Student: How does a nanobody cover a mostly helical site where greasy side chains lie among charged ones, which are costly to bury without a partner? The target is an Hpt domain protein from Pirellula sp. SH-Sr6A.

Target: MLMNKKLHSPLAFDPDFTPVLIEFVSNLRLRDAAIREALRSKDLPSLRRIAHQLKGAFGAYGFPALTNLAADVERLIDSGEGLRDIAIASDRLLDAMSLVSAEPETL

Starting nanobody: EVQLVESGGGLVQPGGSLRLSCAASGGTLRNYVVGWFRQAPGKEREFVAAIASDDNFSAYADSVKGRFTISADNSKNTAYLQMNSLKPEDTAVYYCAKFNGSPYVDWGQGTLVTVSS

The predicted pose of the binder on its target:
């Protein structure tokens, strides 16, 4: 997979922020499960709420690439798009969320 | 220039409660994480709690889970730390920090919390 590389936050370069990012990644696991359940049950209001919260959090915790993916899910729900397109956007978000790392990038 | 001012510290008995405030000026809390850190004399600074100010995405250190609650009010440009069931081990200078995905972090000057019989 081209996207086997982890996604990193610039905050990870400061060791004071390692615990902050570890807790953020841990919370993402709960959101992953909640997104999957919302998709399974076709609960678009819950999915929209989760996507909205993630959109804000990704930007603030230093993962701007995921901000756009969360925004796409929210936008598709708001525009009344079909479940197929919402599920595709949600799967892209979930895939990216699985790559989030609390560790600093090694470049 | 952003300034963060902590307030609400003081002397409290074990089992007591305090509410800390972190008021921001010269910049907004929107699109930022506000975090609370603490440092006891002779010890390293340690993470306490953080919240993404635009939503309720919050995180806590294990040592304070269930006792402390972080919140943010963007209309007042202020974050809060409600500290319940305080213990002598919570004695420290509490600092707030404002940060985002950039490497720059704005720190407050700290407010002292003393938990003592």
């Amino acid at each position: 997979m081209l996207m086997n590389k982890k996604l990193h936050s610039p905050l990870a370069f400061d060791p004071d922020f390692t615990p902050v990012l570890i807790e953020f990644v841990s919370n993402l696991r709960l959101r992953d499960a909640a997104i999957r359940e919302a998709l399974r049950s076709k609960d678009l209001p819950s999915l929209r709420r989760i996507a909205h919260q993630l959109k804000g959090a990704f930007g603030a915790y230093g993962f701007p690439a995921l901000t756009n993916l969360a925004a796409d899910v929210e936008r598709l729900i708001d525009s009344g798009e079909g479940l197929r397109d919402i599920a595709i956007a949600s799967d892209r978000l979930l895939d990216a969320m699985s790559l989030v790392s609390a560790e600093p990038e090694t470049l | 220039e952003v300034q963060l001012v902590e307030s609400g510290g003081g002397l409290v008995q074990p089992g007591g409660s305090l509410r800390l405030s972190c008021a921001a000026s010269g910049g907004t809390l929107r699109n930022y994480v506000v975090g609370w850190f603490r440092q006891a004399p002779g010890k390293e600074r340690e993470f306490v709690a953080a919240i993404a100010s635009d939503d309720n995405f919050s995180a806590y250190a294990d040592s304070v889970k269930g006792r402390f609650t972080i919140s943010a009010d963007n209309s007042k440009n202020t974050a809060y730390l409600q500290m319940n069931s305080l213990k002598p081990e919570d004695t420290a200078v509490y600092y707030c920090a404002k940060f985002n995905g950039s490497p720059y972090v704005d720190w407050g000057q700290g407010t002292l919390v003393t938990v003592s019989s």

Tutor: We can compare variants with the best design so far, the parent. All structures and outcomes here are computed predictions, untested by experiment. Numbering runs sequentially along each chain, without an antibody scheme.

Student: In the binder's CDR2, A52 rests on target A57, and N56 grazes target R31. Is A52L/N56T bad news for binding?

Tutor: No, it's predicted to be good news, and this becomes the parent. L52 covers target G56 and A57, while T56 meets target Q53. Extra packing may explain it, but neither edit can take sole credit.

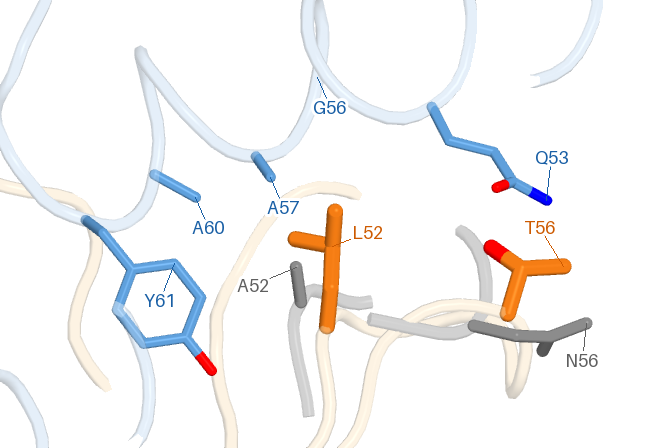
A52L/N56T near target Q53, G56 and A57, with old side chains gray, new ones orange and target residues blue. Only one of the repeated predictions is pictured each time, with dashes for its possible hydrogen bonds; the discussion ignores those that don't recur across predictions.

Student: N100, in CDR3, brushes target G59 and A60. What is the impact of N100D?

Tutor: Predicted binding strength is essentially unaffected, so the parent stays. Aspartate only skims target A60, apparently finding no partner for its charge.

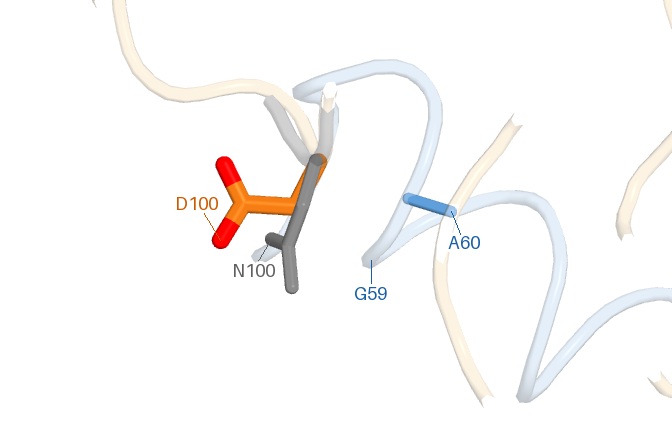
N100D beside target G59 and A60.

Student: Next to that lightly engaged N100, binder G101 makes a backbone-to-backbone hydrogen bond with target A60. Does N100W/G101D improve binding?

Tutor: No, it makes predicted binding worse. Neither new residue holds a steady contact, and binder F99 leaves target L11. Glycine may permit the loop shape that bond needs, though tryptophan could also be responsible.

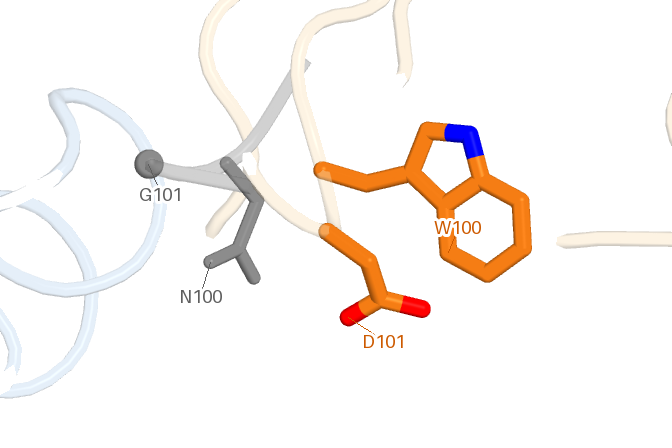
N100W/G101D, with the old binder laid onto the new pose and no target residue close enough to draw.

Student: CDR3's V105 lies against target F17. Would V105K lose grip?

Tutor: No, its modelled grip stays about the same, and the parent is kept. Lysine forms salt bridges with target D14 and D16, but both it and binder W107 give up target F17. Gains and losses may cancel.

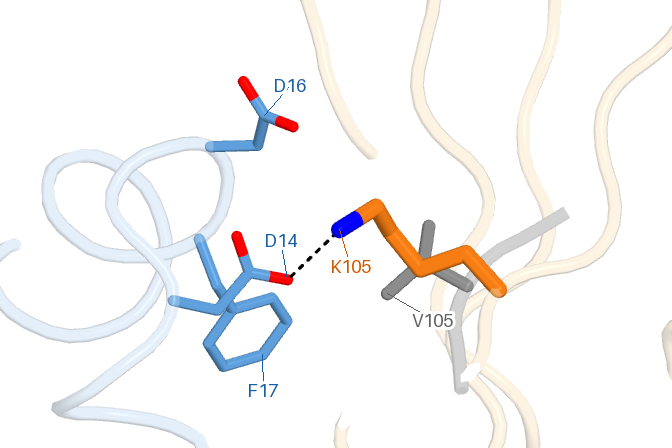
V105K with target D14, D16 and F17.

Student: In CDR2, T56 touches target Q53, and F57 spans target F24, N27, R31 and A57. Rate T56F/F57D for affinity.

Tutor: Null is the prediction, so it isn't adopted. D57 pairs with target R31, while F56 settles against target F24, R31, Q53, L54 and A57. The new ring seems to take over the old ring's job.

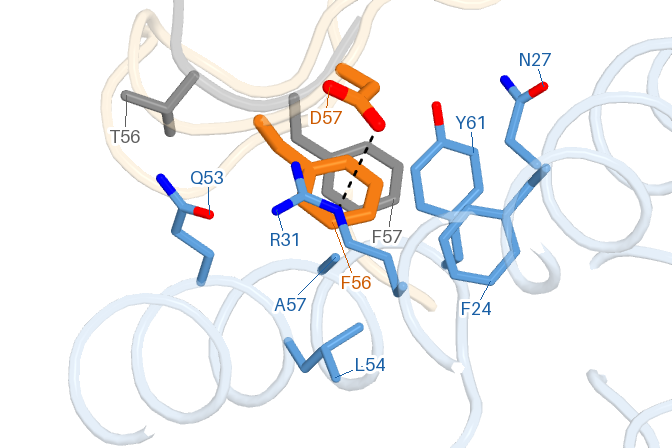
T56F/F57D among target F24, R31, Q53, L54 and A57.

Student: Back to V105, on target F17: does V105R reduce affinity?

Tutor: No, computed affinity stays much as it is, and the parent stands. Arginine bridges to target D14 and D16, and some packing is gained elsewhere. Losses perhaps offset this, including binder F37's contact with target F17 and binder G101's hydrogen bond.

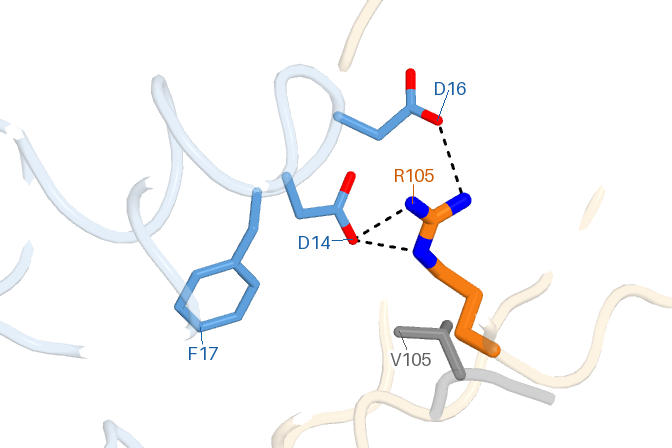
V105R with target D14, D16 and F17.

Student: Binder L52 covers target G56 and A57. Is L52I bad news?

Tutor: Neither good nor bad, by prediction, so leucine remains. Isoleucine shifts onto target A57, A60 and Y61, suggesting that this surface accepts either hydrophobic shape.

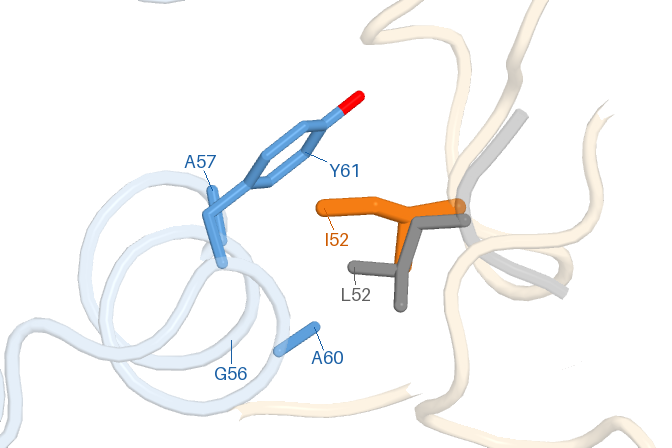
L52I near target G56, A57, A60 and Y61.

Student: CDR3's F99 contacts target L11, F17 and V20. How does F99I affect binding strength?

Tutor: Predicted strength decreases. Isoleucine keeps target L11 and F17 but misses V20, and binder G101 loses its hydrogen bond, although binder S102 gains target P10. The larger ring probably fills this hydrophobic patch better.

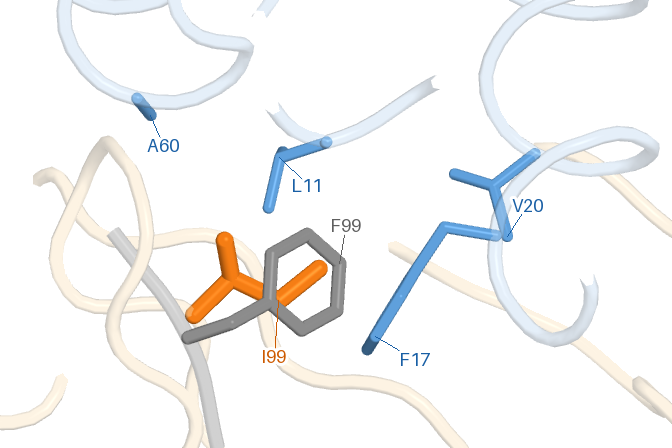
F99I with target L11, F17 and V20.

Student: Binder F57 sits on target F24, N27, R31 and A57. Does F57D alone improve binding?

Tutor: No, modelled binding worsens. The salt bridge to target R31 forms again, but apparently cannot replace the ring's packing. This suggests that T56F compensates in the double variant.

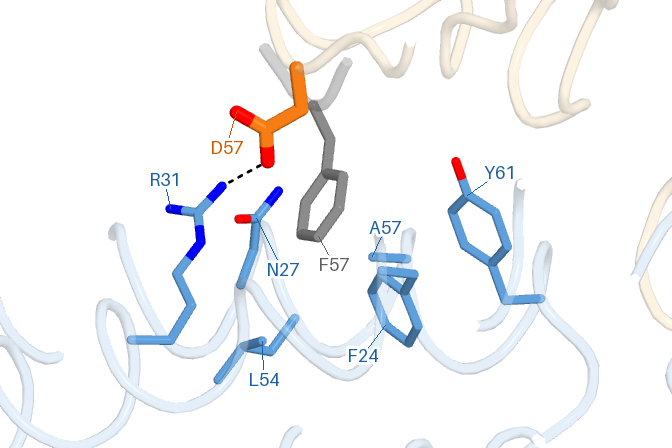
F57D near target F24, N27, R31 and A57.

Student: CDR2's A50 only just reaches target Y61. Would A50Y lose grip?

Tutor: Yes, its grip is expected to loosen greatly. No reliable pose emerges, so there are no new contacts to interpret. Tyrosine may simply be too big for the space.

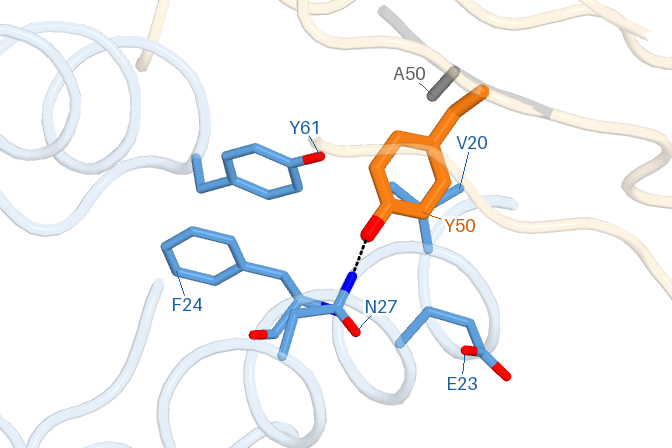
A50Y with target V20, E23, F24 and Y61.

Student: Take binder F57 again, against target F24, N27, R31 and A57. How would you rate F57I?

Tutor: Negative for predicted affinity. Isoleucine merely grazes target F24, R31, A57 and Y61. Being hydrophobic seems insufficient without the ring's reach and flat face.

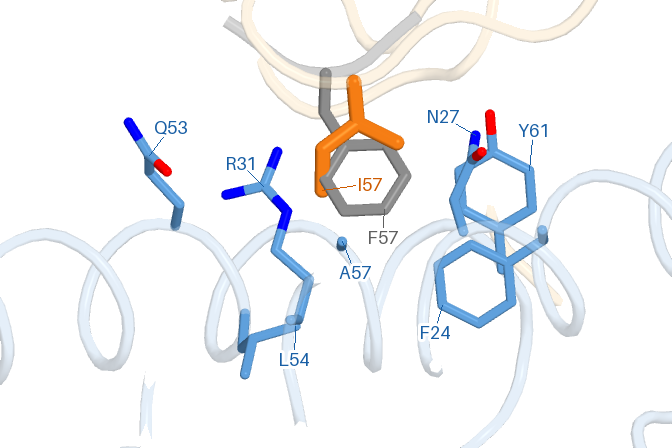
F57I among target F24, R31, A57 and Y61.

Student: CDR3's P103 has no lasting target contact. Does P103G reduce affinity?

Tutor: No, it raises predicted affinity and joins the parent. Glycine lightly brushes target P10 and L11, which hardly explains the gain. Removing proline's constraint may let the loop settle better.

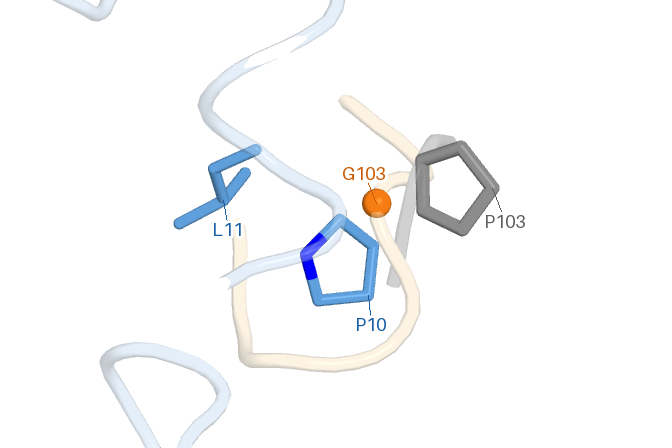
P103G beside target P10 and L11.

Student: CDR2's A59 leans on target E23, and V105 on target F17. Is A59D/V105N bad news?

Tutor: Yes, very bad news for predicted binding, with no trustworthy pose. Aspartate might repel target E23, and asparagine might suit target F17 poorly, but the effects cannot be separated.

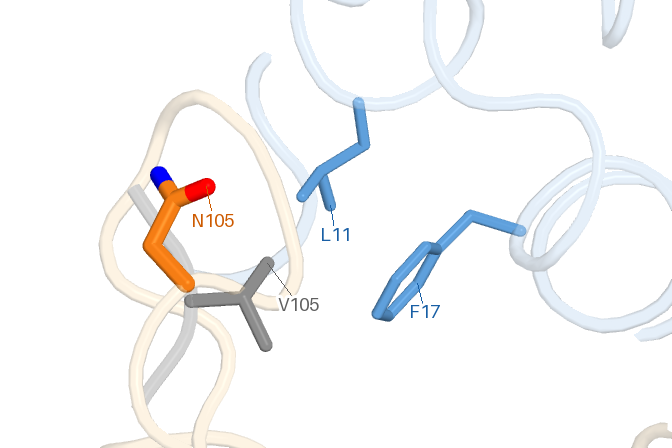
V105N near target L11 and F17, with the variant laid onto the earlier design's pose.

Student: In this parent, F57 touches target F24, N27, R31, L54 and A57. What is the impact of F57T?

Tutor: Computed binding strength decreases sharply. Threonine offers just a hydrogen bond to target R31. Binder W107 gains target D16, but binder F37 and F99 lose hydrophobic contacts, so removing the ring may unsettle the wider interface.

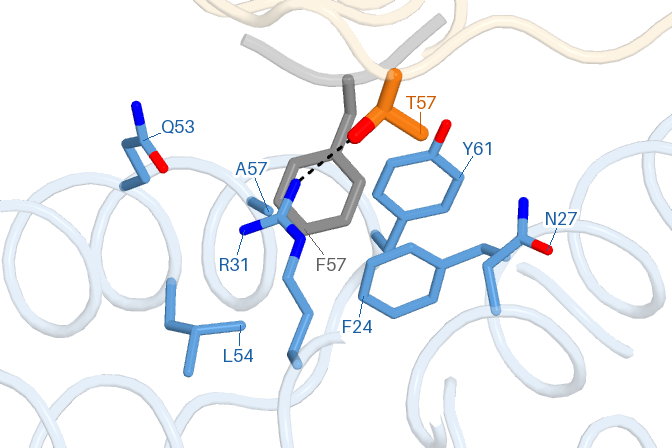
F57T with target F24, N27, R31, L54 and A57.

Student: Binder V105 still rests on target F17. With G103 present, does V105K improve binding?

Tutor: Yes, predicted binding improves greatly, making this the parent. Lysine lies against target D14 and forms salt bridges with D14 and D16. Binder V33, A50 and L52 gain packing, binder F37 loses some, and binder D62 no longer sits near the like-charged target E23. Since the same edit is neutral with P103, glycine plausibly lets the loop make better use of those bridges.

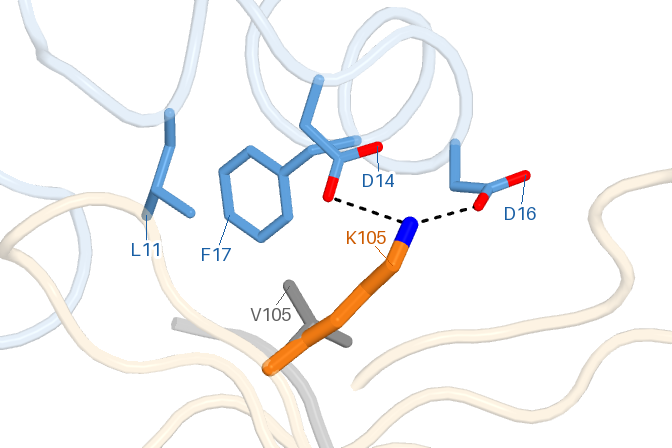
V105K with target L11, D14, D16 and F17.

Student: Binder T56 now skims target R31 and Q53, and G103 skims target P10 and L11. Would T56I/G103L lose grip?

Tutor: Yes, its modelled grip loosens greatly. I56 has no stable contact, and L103 meets target F13 and D14. Despite added packing on target D16, binder F57 loses target Y61 and binder F99 loses target L11. Leucine may redirect the loop, though either edit could be at fault.

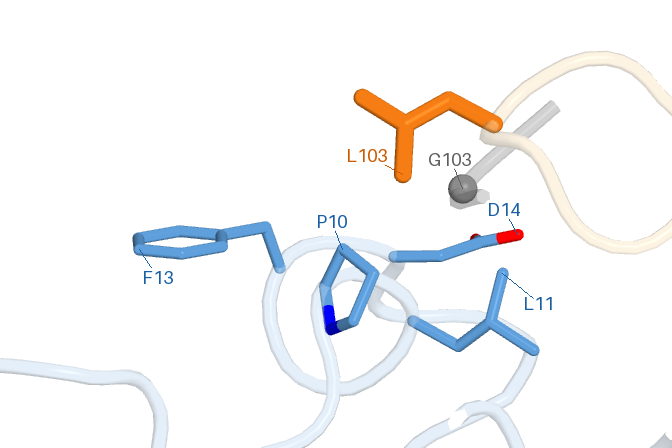
G103L near target P10, L11, F13 and D14.

Student: Which design comes out best overall?

Tutor: A52L/N56T/P103G/V105K, predicted to bind far better than the start: EVQLVESGGGLVQPGGSLRLSCAASGGTLRNYVVGWFRQAPGKEREFVAAILSDDTFSAYADSVKGRFTISADNSKNTAYLQMNSLKPEDTAVYYCAKFNGSGYKDWGQGTLVTVSS

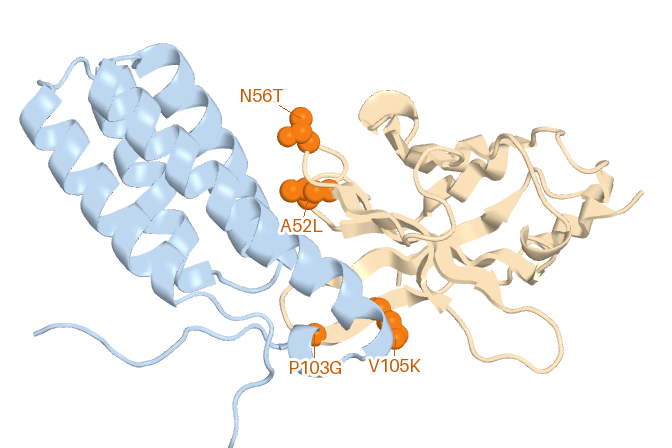
The final complex, with the target pale blue, the binder pale orange and side chains that differ from the start as orange spheres.

Student: So what does this target want from a binder?

Tutor: The predictions favor two aromatic anchors: binder F57 against target F24 and its neighbors, and binder F99 against target L11 and F17. A ring at binder position 56 can apparently substitute for the first. Binder V33, F47, A50 and leucine or isoleucine at 52 supply further hydrophobic packing. The target's acidic edge suits positive charge, with framework R45 pairing with target D16, and K105 with target D14 and D16. That lysine pays off with glycine at binder position 103.

They disfavor removing either ring without a replacement, or putting something as bulky as tyrosine at binder position 50. Less certainly, because the evidence comes from paired edits, they favor keeping binder G101 and G103 and avoiding an acid opposite target E23.